A Minibinder Interface with a Polyhydroxyalkanoic Acid System Protein

The surface covered by the binder was a largely helical patch, rich in aromatic side chains and bordered by a more polar loop. It belonged to the target, a polyhydroxyalkanoic acid system protein from Vibrionaceae. Every structure and outcome described here reflects a computed view of the interface rather than a laboratory measurement.

Target sequence: MTILIERHHDRAHDDITMLSEKIAGQLEQEYGLTWSWHDDKMHIKHSAAKGFLHAEEGKITIQLQLMGFAAAFFATTIESHITEQLDKHLLAS

Starting minibinder sequence: DEELYREARRLFEAARRRVARKPPGALEELERAEREFLRRAREKGASEAFQEQVRFTIAVLKRMLAQ

Predicted complex (target, then binder):
Amino acid sequence: MTILIERHHDRAHDDITMLSEKIAGQLEQEYGLTWSWHDDKMHIKHSAAKGFLHAEEGKITIQLQLMGFAAAFFATTIESHITEQLDKHLLAS
Amino acid sequence: DEELYREARRLFEAARRRVARKPPGALEELERAEREFLRRAREKGASEAFQEQVRFTIAVLKRMLAQ
């Protein structure tokens, strides 16, 4: 099961980087996943989910492949949570 | 191994139904069920990857409960 979320934005590079780290930190706190930057892609790792967040000028992409029980039971819930966090941070004033 | 997998599925199915109703004490019950299940799973030699998947799934259920 693969989650793919794309959003356009007009944030500066430092702003979108900081936003990306806030999202990743919340996911780490909530789910225990780990993350690390490789250039403009943040790699996300866990036994139940792996993928990336790609912080580009004008666009942010989150792609996660769900595995095991998470894929079997809760894909929609996880996608909704990540979508809400991304939209919330993009709308923050 | 296969027995642990079936036990985990039963736990998550029951927990999902219970969490949808949001009964009093559900968070405490989830946390207790997780601890007891993981203790037994470790005694039976469950891999760390299996245990991480259980913890992840319980975290999703806790989030559903908090919504």
């Amino acid at each position: 099961m693969t989650i793919l979320i794309e959003r356009h934005h007009d944030r500066a590079h430092d702003d979108i980087t900081m936003l990306s780290e806030k999202i990743a930190g919340q996911l780490e706190q909530e789910y225990g996943l780990t993350w690390s930057w490789h250039d403009d892609k943040m790699h996300i790792k866990h036994s139940a989910a792996k993928g990336f967040l790609h912080a580009e000028e004008g666009k942010i992409t989150i792609q996660l492949q769900l595995m095991g029980f998470a894929a079997a039971f809760f894909a929609t819930t996880i996608e909704s949570h990540i979508t809400e966090q991304l939209d919330k941070h993009l709308l923050a004033s | 191994d296969e027995e642990l997998y079936r036990e985990a599925r039963r736990l998550f199915e029951a927990a999902r139904r219970r969490v949808a109703r949001k009964p009093p004490g559900a968070l405490e019950e989830l946390e207790r069920a997780e601890r007891e299940f993981l203790r037994r799973a470790r005694e039976k030699g469950a891999s760390e990857a299996f245990q991480e998947q259980v913890r992840f799934t319980i975290a999703v259920l806790k989030r559903m409960l908090a919504q």

Helix 1 of the 67-residue binder lay against target F69, F73 and F74. Helix 3 ran from the target loop at H46, S47 and A48 across to Y31, T77, I78 and H81. Each design was made from, and compared with, the best sequence up to that point, termed the baseline.

(1) With A8L in helix 1, the binder was expected to hold the target far more weakly than the baseline did. A8 had rested against target F69, whereas the mutant could not be placed reliably on the target. Leucine may have been too bulky for a space that suited a methyl group, and alanine was retained.

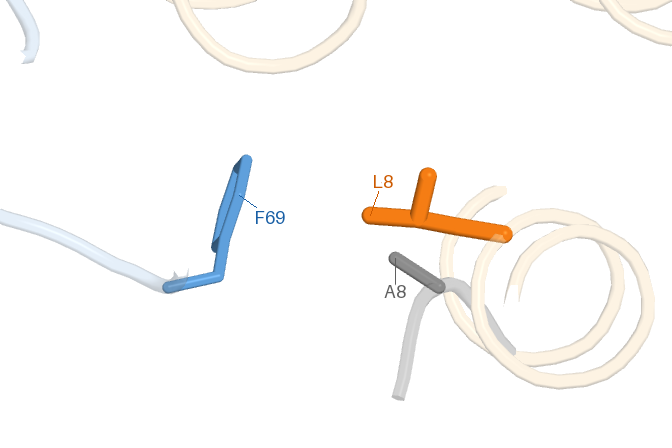
A8L beside target F69, with the old side chain in gray, the new one in orange and the target residue in blue. Only one of the repeated predictions is pictured each time, with dashes for its possible hydrogen bonds; the discussion ignores those that don't recur across predictions.

(2) The loop mutation K22R gave predicted binding on par with the baseline. Neither lysine nor arginine made a lasting contact with the target, and the exchange preserved the positive charge. It was not carried forward.

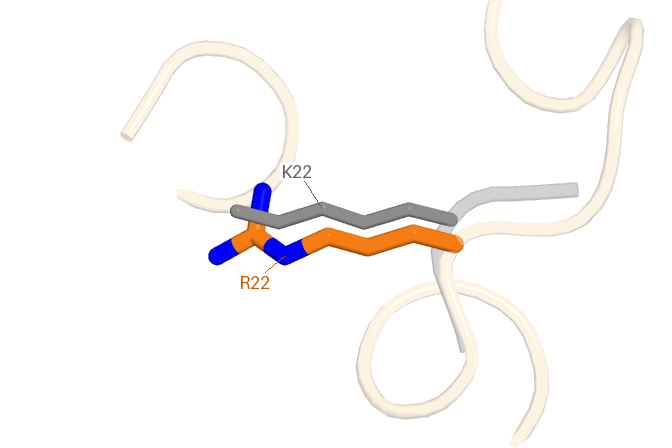
K22R, with no target residue near enough to be drawn.

(3) When R9G and F12D were both included in helix 1, modelled binding fell far below the baseline. R9 had lain against target F73, and F12 against F69 and F73, but no dependable binding mode remained. Glycine can destabilize a helix, and aspartate is a poor partner for aromatic faces, so either could have contributed. Both were discarded.

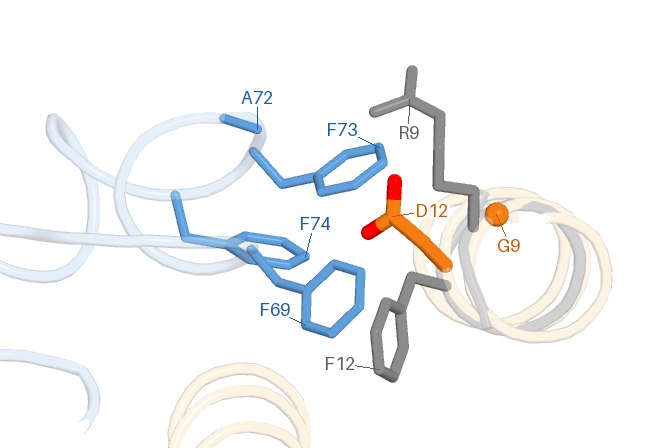
R9G and F12D laid onto the earlier design's pose, with target F69, A72, F73 and F74.

(4) A design carrying F12L in helix 1 and F56L in helix 3 greatly underperformed the baseline in predicted binding and was dropped. F12 had touched target F69 and F73, while F56 had sat among target Y31, H46, A48, A70 and I78. Without these rings the complex was uncertain, plausibly through lost packing, although the effects of the two mutations could not be separated.

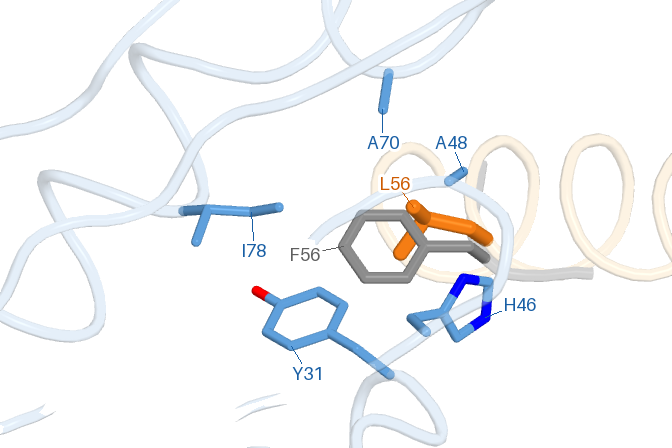
F56L among target Y31, H46, A48, A70 and I78.

(5) The helix 1 pair R9W and R16K was expected to bind more tightly than the baseline. Where R9 had met only target F73, tryptophan spread over F69, A72 and F73. R16 had leaned on target F73 and F74; lysine kept the F74 contact and hydrogen-bonded to the F73 backbone. Broader aromatic packing, the new bond or both may have helped, and the pair entered the baseline.

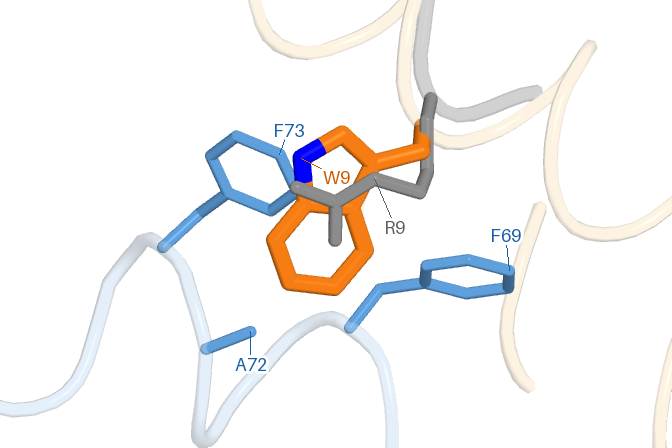
R9W with target F69, A72 and F73.

(6) F56I, in helix 3, showed weaker predicted binding than the baseline and was not kept. Phenylalanine had occupied a pocket lined by target Y31, L33, H46, A48, A70 and I78, of which isoleucine reached only A70. The binder shifted: A8 and W9 left target F69, while V54 met it and Q53 bonded to its backbone. The shorter, branched side chain apparently could not fill the pocket.

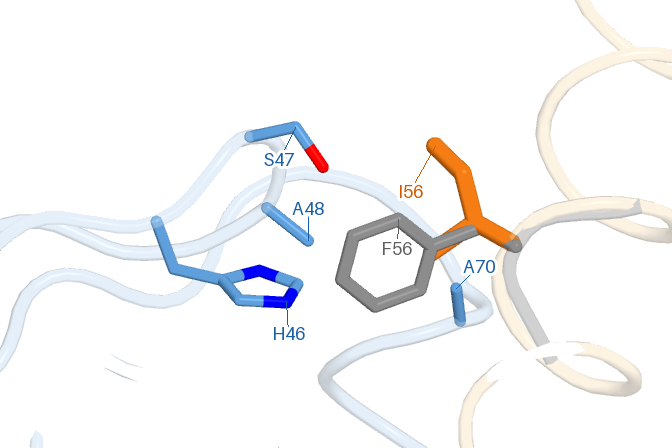
F56I with target H46, S47, A48 and A70, the old binder laid onto the new pose.

(7) With R63Y near the end of helix 3, the design was predicted to outbind the baseline. Arginine had formed a salt bridge with target E30 and a hydrogen bond to H81. Tyrosine gave these up, lying against target T77 and H81 and hydrogen-bonding to E84. A rigid ring with a polar tip seemed to suit this partly polar edge, and Y63 joined the baseline.

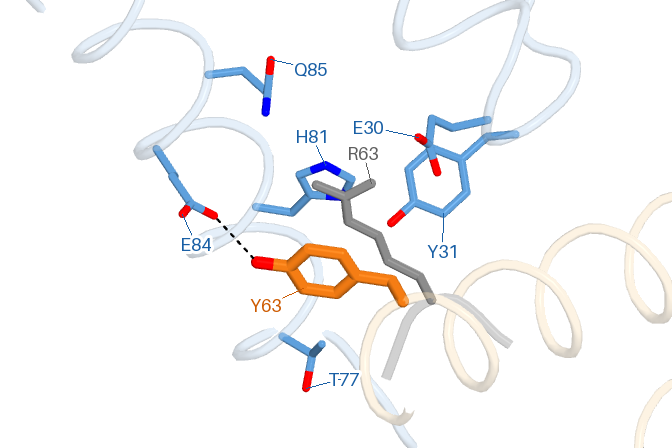
R63Y with target E30, Y31, T77, H81, E84 and Q85.

(8) The binder carrying F56W fell far short of the baseline in computed binding. Phenylalanine had fitted between target Y31, H46, A70 and their neighbours, but tryptophan yielded no credible bound arrangement. Its fused rings were probably too large for the pocket, and F56 stayed.

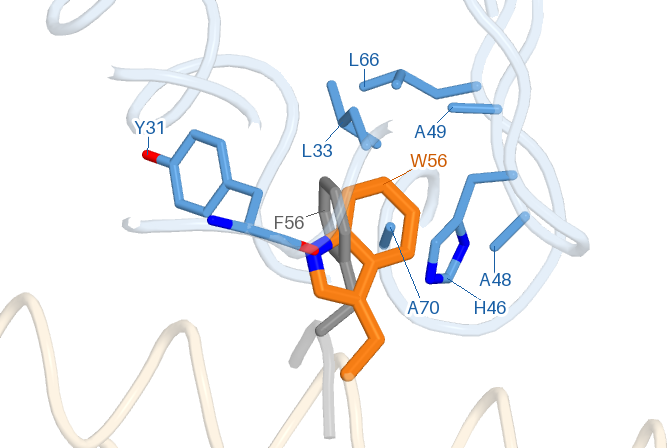
F56W among target Y31, L33, H46, A48, A49, L66 and A70.

(9) The F56Y design was expected to bind much more weakly than the baseline and was set aside. It too lacked a reliable position on the target. Since tyrosine adds only a hydroxyl, the pocket around target L33, A48 and I78 probably offered that group neither room nor a suitable partner.

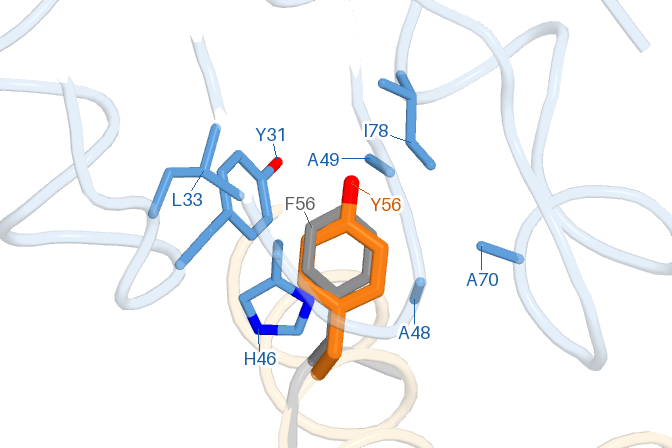
F56Y among target Y31, L33, H46, A48, A49, A70 and I78.

(10) V60D, in helix 3, gave far weaker predicted binding than the baseline. Valine had nestled among target Y31, F74, T77 and I78. Aspartate hydrogen-bonded to Y31 and the I78 backbone but lost F74, and binder K16 lost its bond to target F73. The new bonds presumably could not repay the cost of burying a charge, and valine was retained.

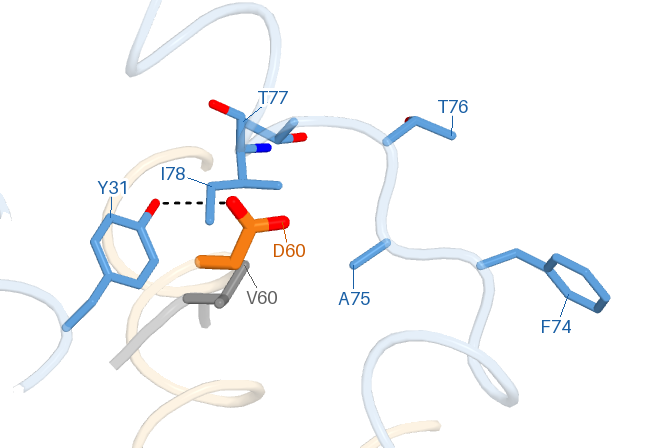
V60D with target Y31, F74, A75, T76, T77 and I78.

(11) With Y5W included early in helix 1, modelled binding tracked the baseline closely. Tryptophan preserved the contact that tyrosine had made with target F69 and also reached G68. The extra surface at this rim appeared to add little, and Y5 remained.

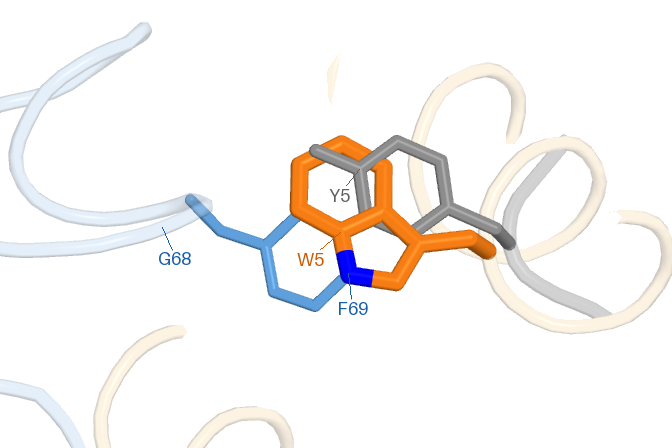
Y5W beside target G68 and F69.

(12) A design combining E52T and F56L in helix 3 greatly underperformed the baseline in predicted binding. E52 had hydrogen-bonded to target S47, whereas threonine rested against H46. Leucine retained target Y31, H46 and A70 but lost L33, A48 and I78, and binder Q53 disengaged from target S47 and A48. Both an underfilled pocket and a looser hold on the loop may have mattered; neither mutation was kept.

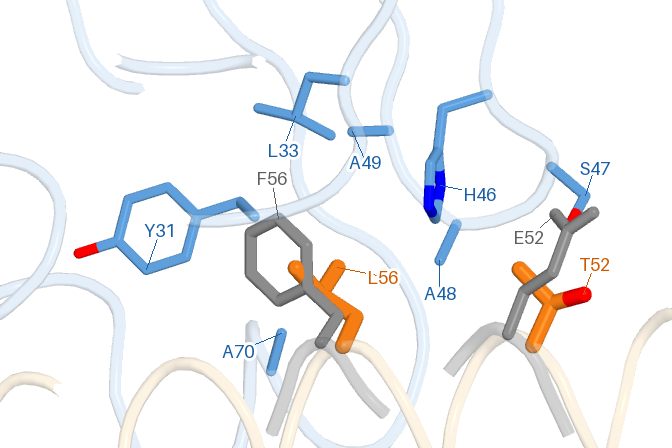
E52T and F56L with target Y31, L33, H46, S47, A48, A49 and A70.

(13) T57S, in the middle of helix 3, was expected to make binding far tighter than in the baseline. Threonine had touched target F69 and F74, while serine touched only F74, from which binder K16 now withdrew. These losses did not explain the gain, although removing a methyl group may have eased crowding against the target's rings. S57 became part of the baseline.

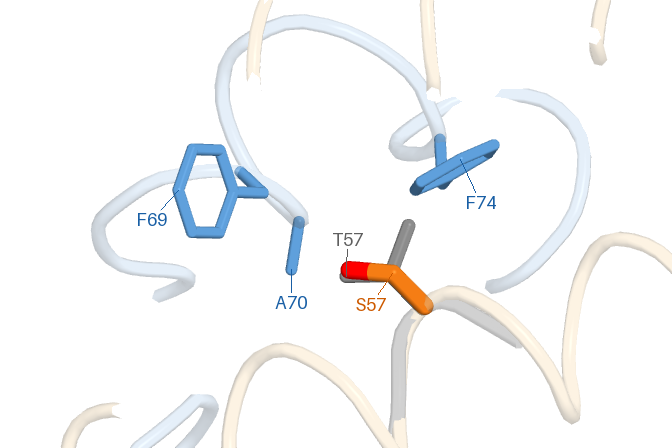
T57S with target F69, A70 and F74.

(14) A8L, made on this updated baseline, showed weaker predicted binding and was not adopted. This time the complex could be modelled, with leucine against target F69 as alanine had been, but binder Q53 lost its contact with that ring. As in design 1, excess bulk beside F69 was a plausible cause.

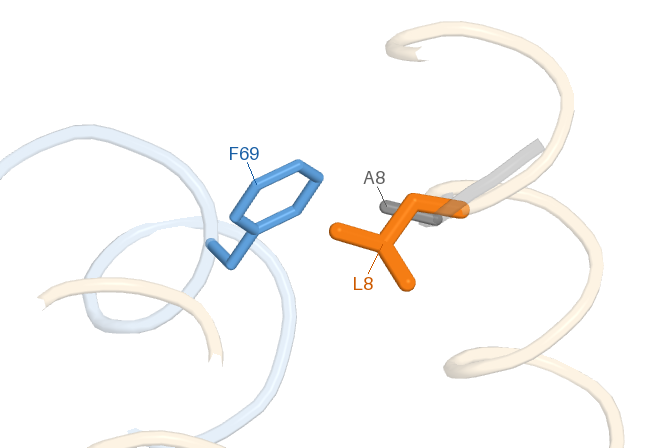
A8L beside target F69.

(15) With Y63M in helix 3, the binder was predicted to underperform the baseline. Methionine kept target H81 and reached Y31, but gave up T77 and the hydrogen bond to E84. Elsewhere, binder A59 lost target Y31, and binder E52 gained a bond to the backbone of target S47. A flexible nonpolar chain seemed unable to replace the ring and hydroxyl, so Y63 stayed.

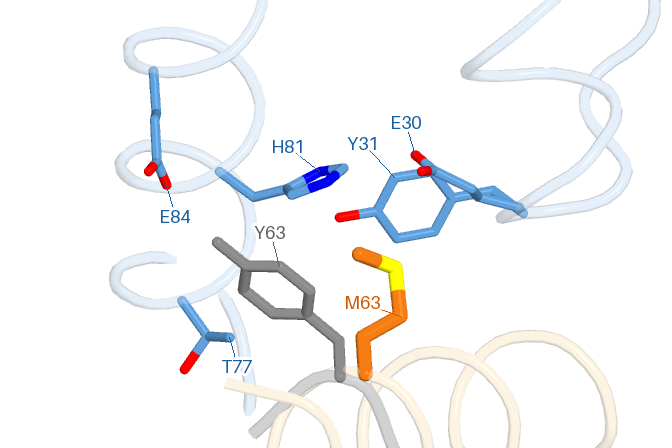
Y63M with target E30, Y31, T77, H81 and E84.

(16) The binder carrying F12L alone matched the baseline in computed binding and was not carried forward. Leucine covered target F69 and F73 as phenylalanine had, and binder K16 regained target F74. Nonpolar packing thus appeared sufficient here, which pointed to F56L as the likelier liability in design 4, albeit on a different baseline.

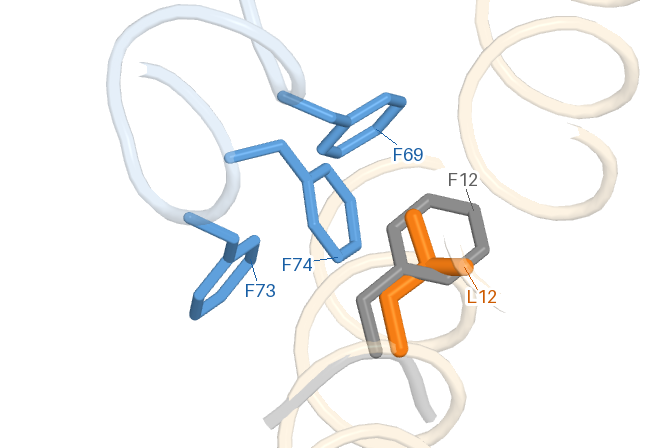
F12L with target F69, F73 and F74.

(17) With A49S near the start of helix 3, the design was expected to bind about as tightly as the baseline. Alanine had only grazed target S47. Serine hydrogen-bonded to it, but binder Q53 lost its bond to the backbone of the same residue, so the changes may have cancelled. Alanine was kept.

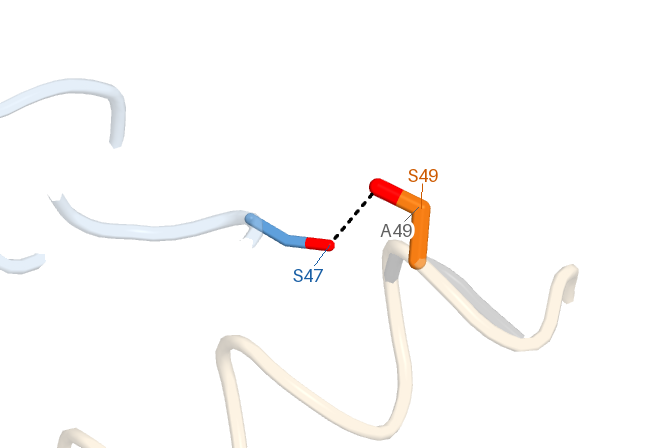
Binder A49S beside target S47.

(18) F12Y, in helix 1, gave weaker predicted binding than the baseline and was discarded. Tyrosine maintained contact with target F69 and F73 and added F74, which binder K16 also regained. The contacts alone did not account for the decline; the hydroxyl may have been costly to bury in a site that accepted phenylalanine or leucine.

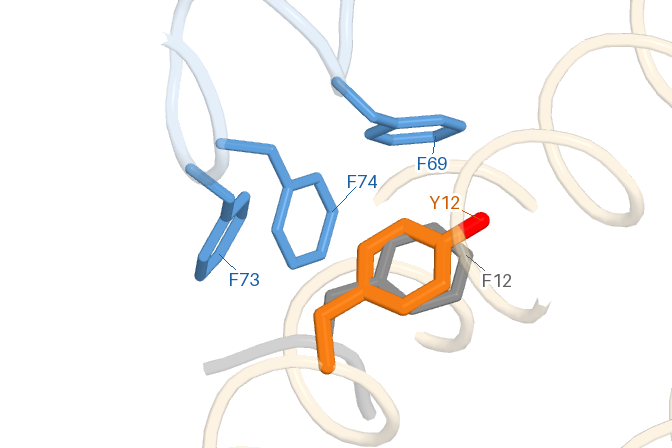
F12Y with target F69, F73 and F74.

(19) With D1S at the binder's N terminus, predicted binding stayed close to the baseline. Neither aspartate nor serine engaged the target persistently, so the charge there seemed to matter little. D1 was retained.

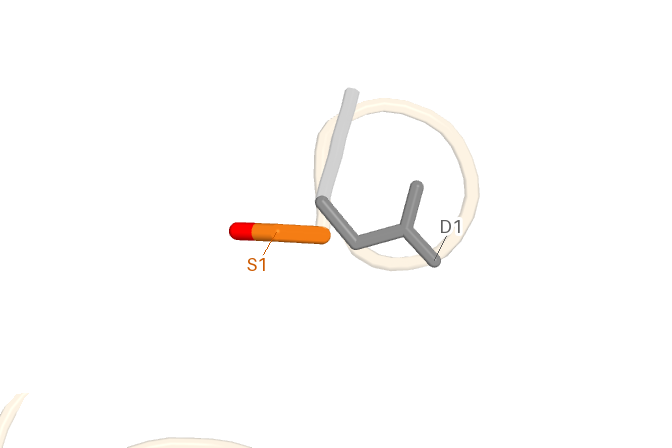
D1S, with no target residue near enough to be drawn.

The best design overall was design 13, which carried R9W, R16K, T57S and R63Y. Its interface was modelled with confidence, and its predicted binding was far stronger than that of the starting minibinder.

Final sequence: DEELYREAWRLFEAAKRRVARKPPGALEELERAEREFLRRAREKGASEAFQEQVRFSIAVLKYMLAQ

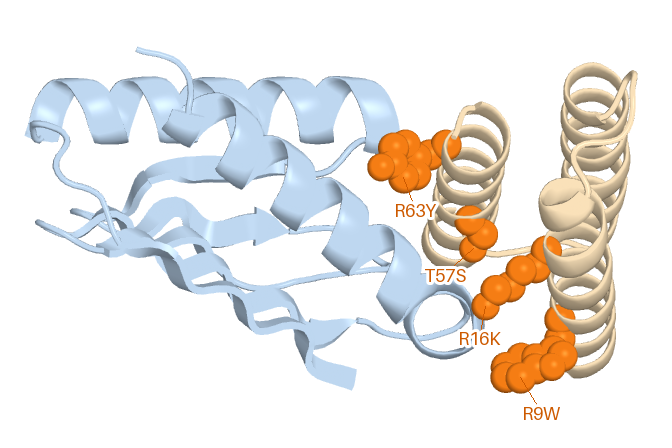
The whole final complex, with the target in pale blue, the binder in pale orange and the side chains changed by R9W, R16K, T57S and R63Y as orange spheres.

Taken together, the predictions favored a closely fitted nonpolar centre on binder helix 3. Position 56 called for phenylalanine in the pocket formed by target Y31, L33, H46, A48, A70 and I78. Position 60 preferred valine to a charged aspartate, and position 57, beside target F74, strongly preferred serine to threonine. At one edge, tyrosine at position 63 suited target T77, H81 and E84 better than arginine or methionine did. At the other, binder E52 and Q53 hydrogen-bonded to target S47, although neither was tested alone.

On helix 1, the predictions favored nonpolar cover for target F69 and F73: a small alanine at position 8, phenylalanine or leucine at 12, and tryptophan at 9 together with lysine at 16, which were supported only as a pair. The mutations tried at binder positions 1, 5, 22 and 49 made little difference. The features to avoid, on this computed evidence, were extra bulk at 8, a hydroxyl at 12, glycine at 9 combined with aspartate at 12, a negative charge at 60, and a smaller, larger or more polar replacement for F56.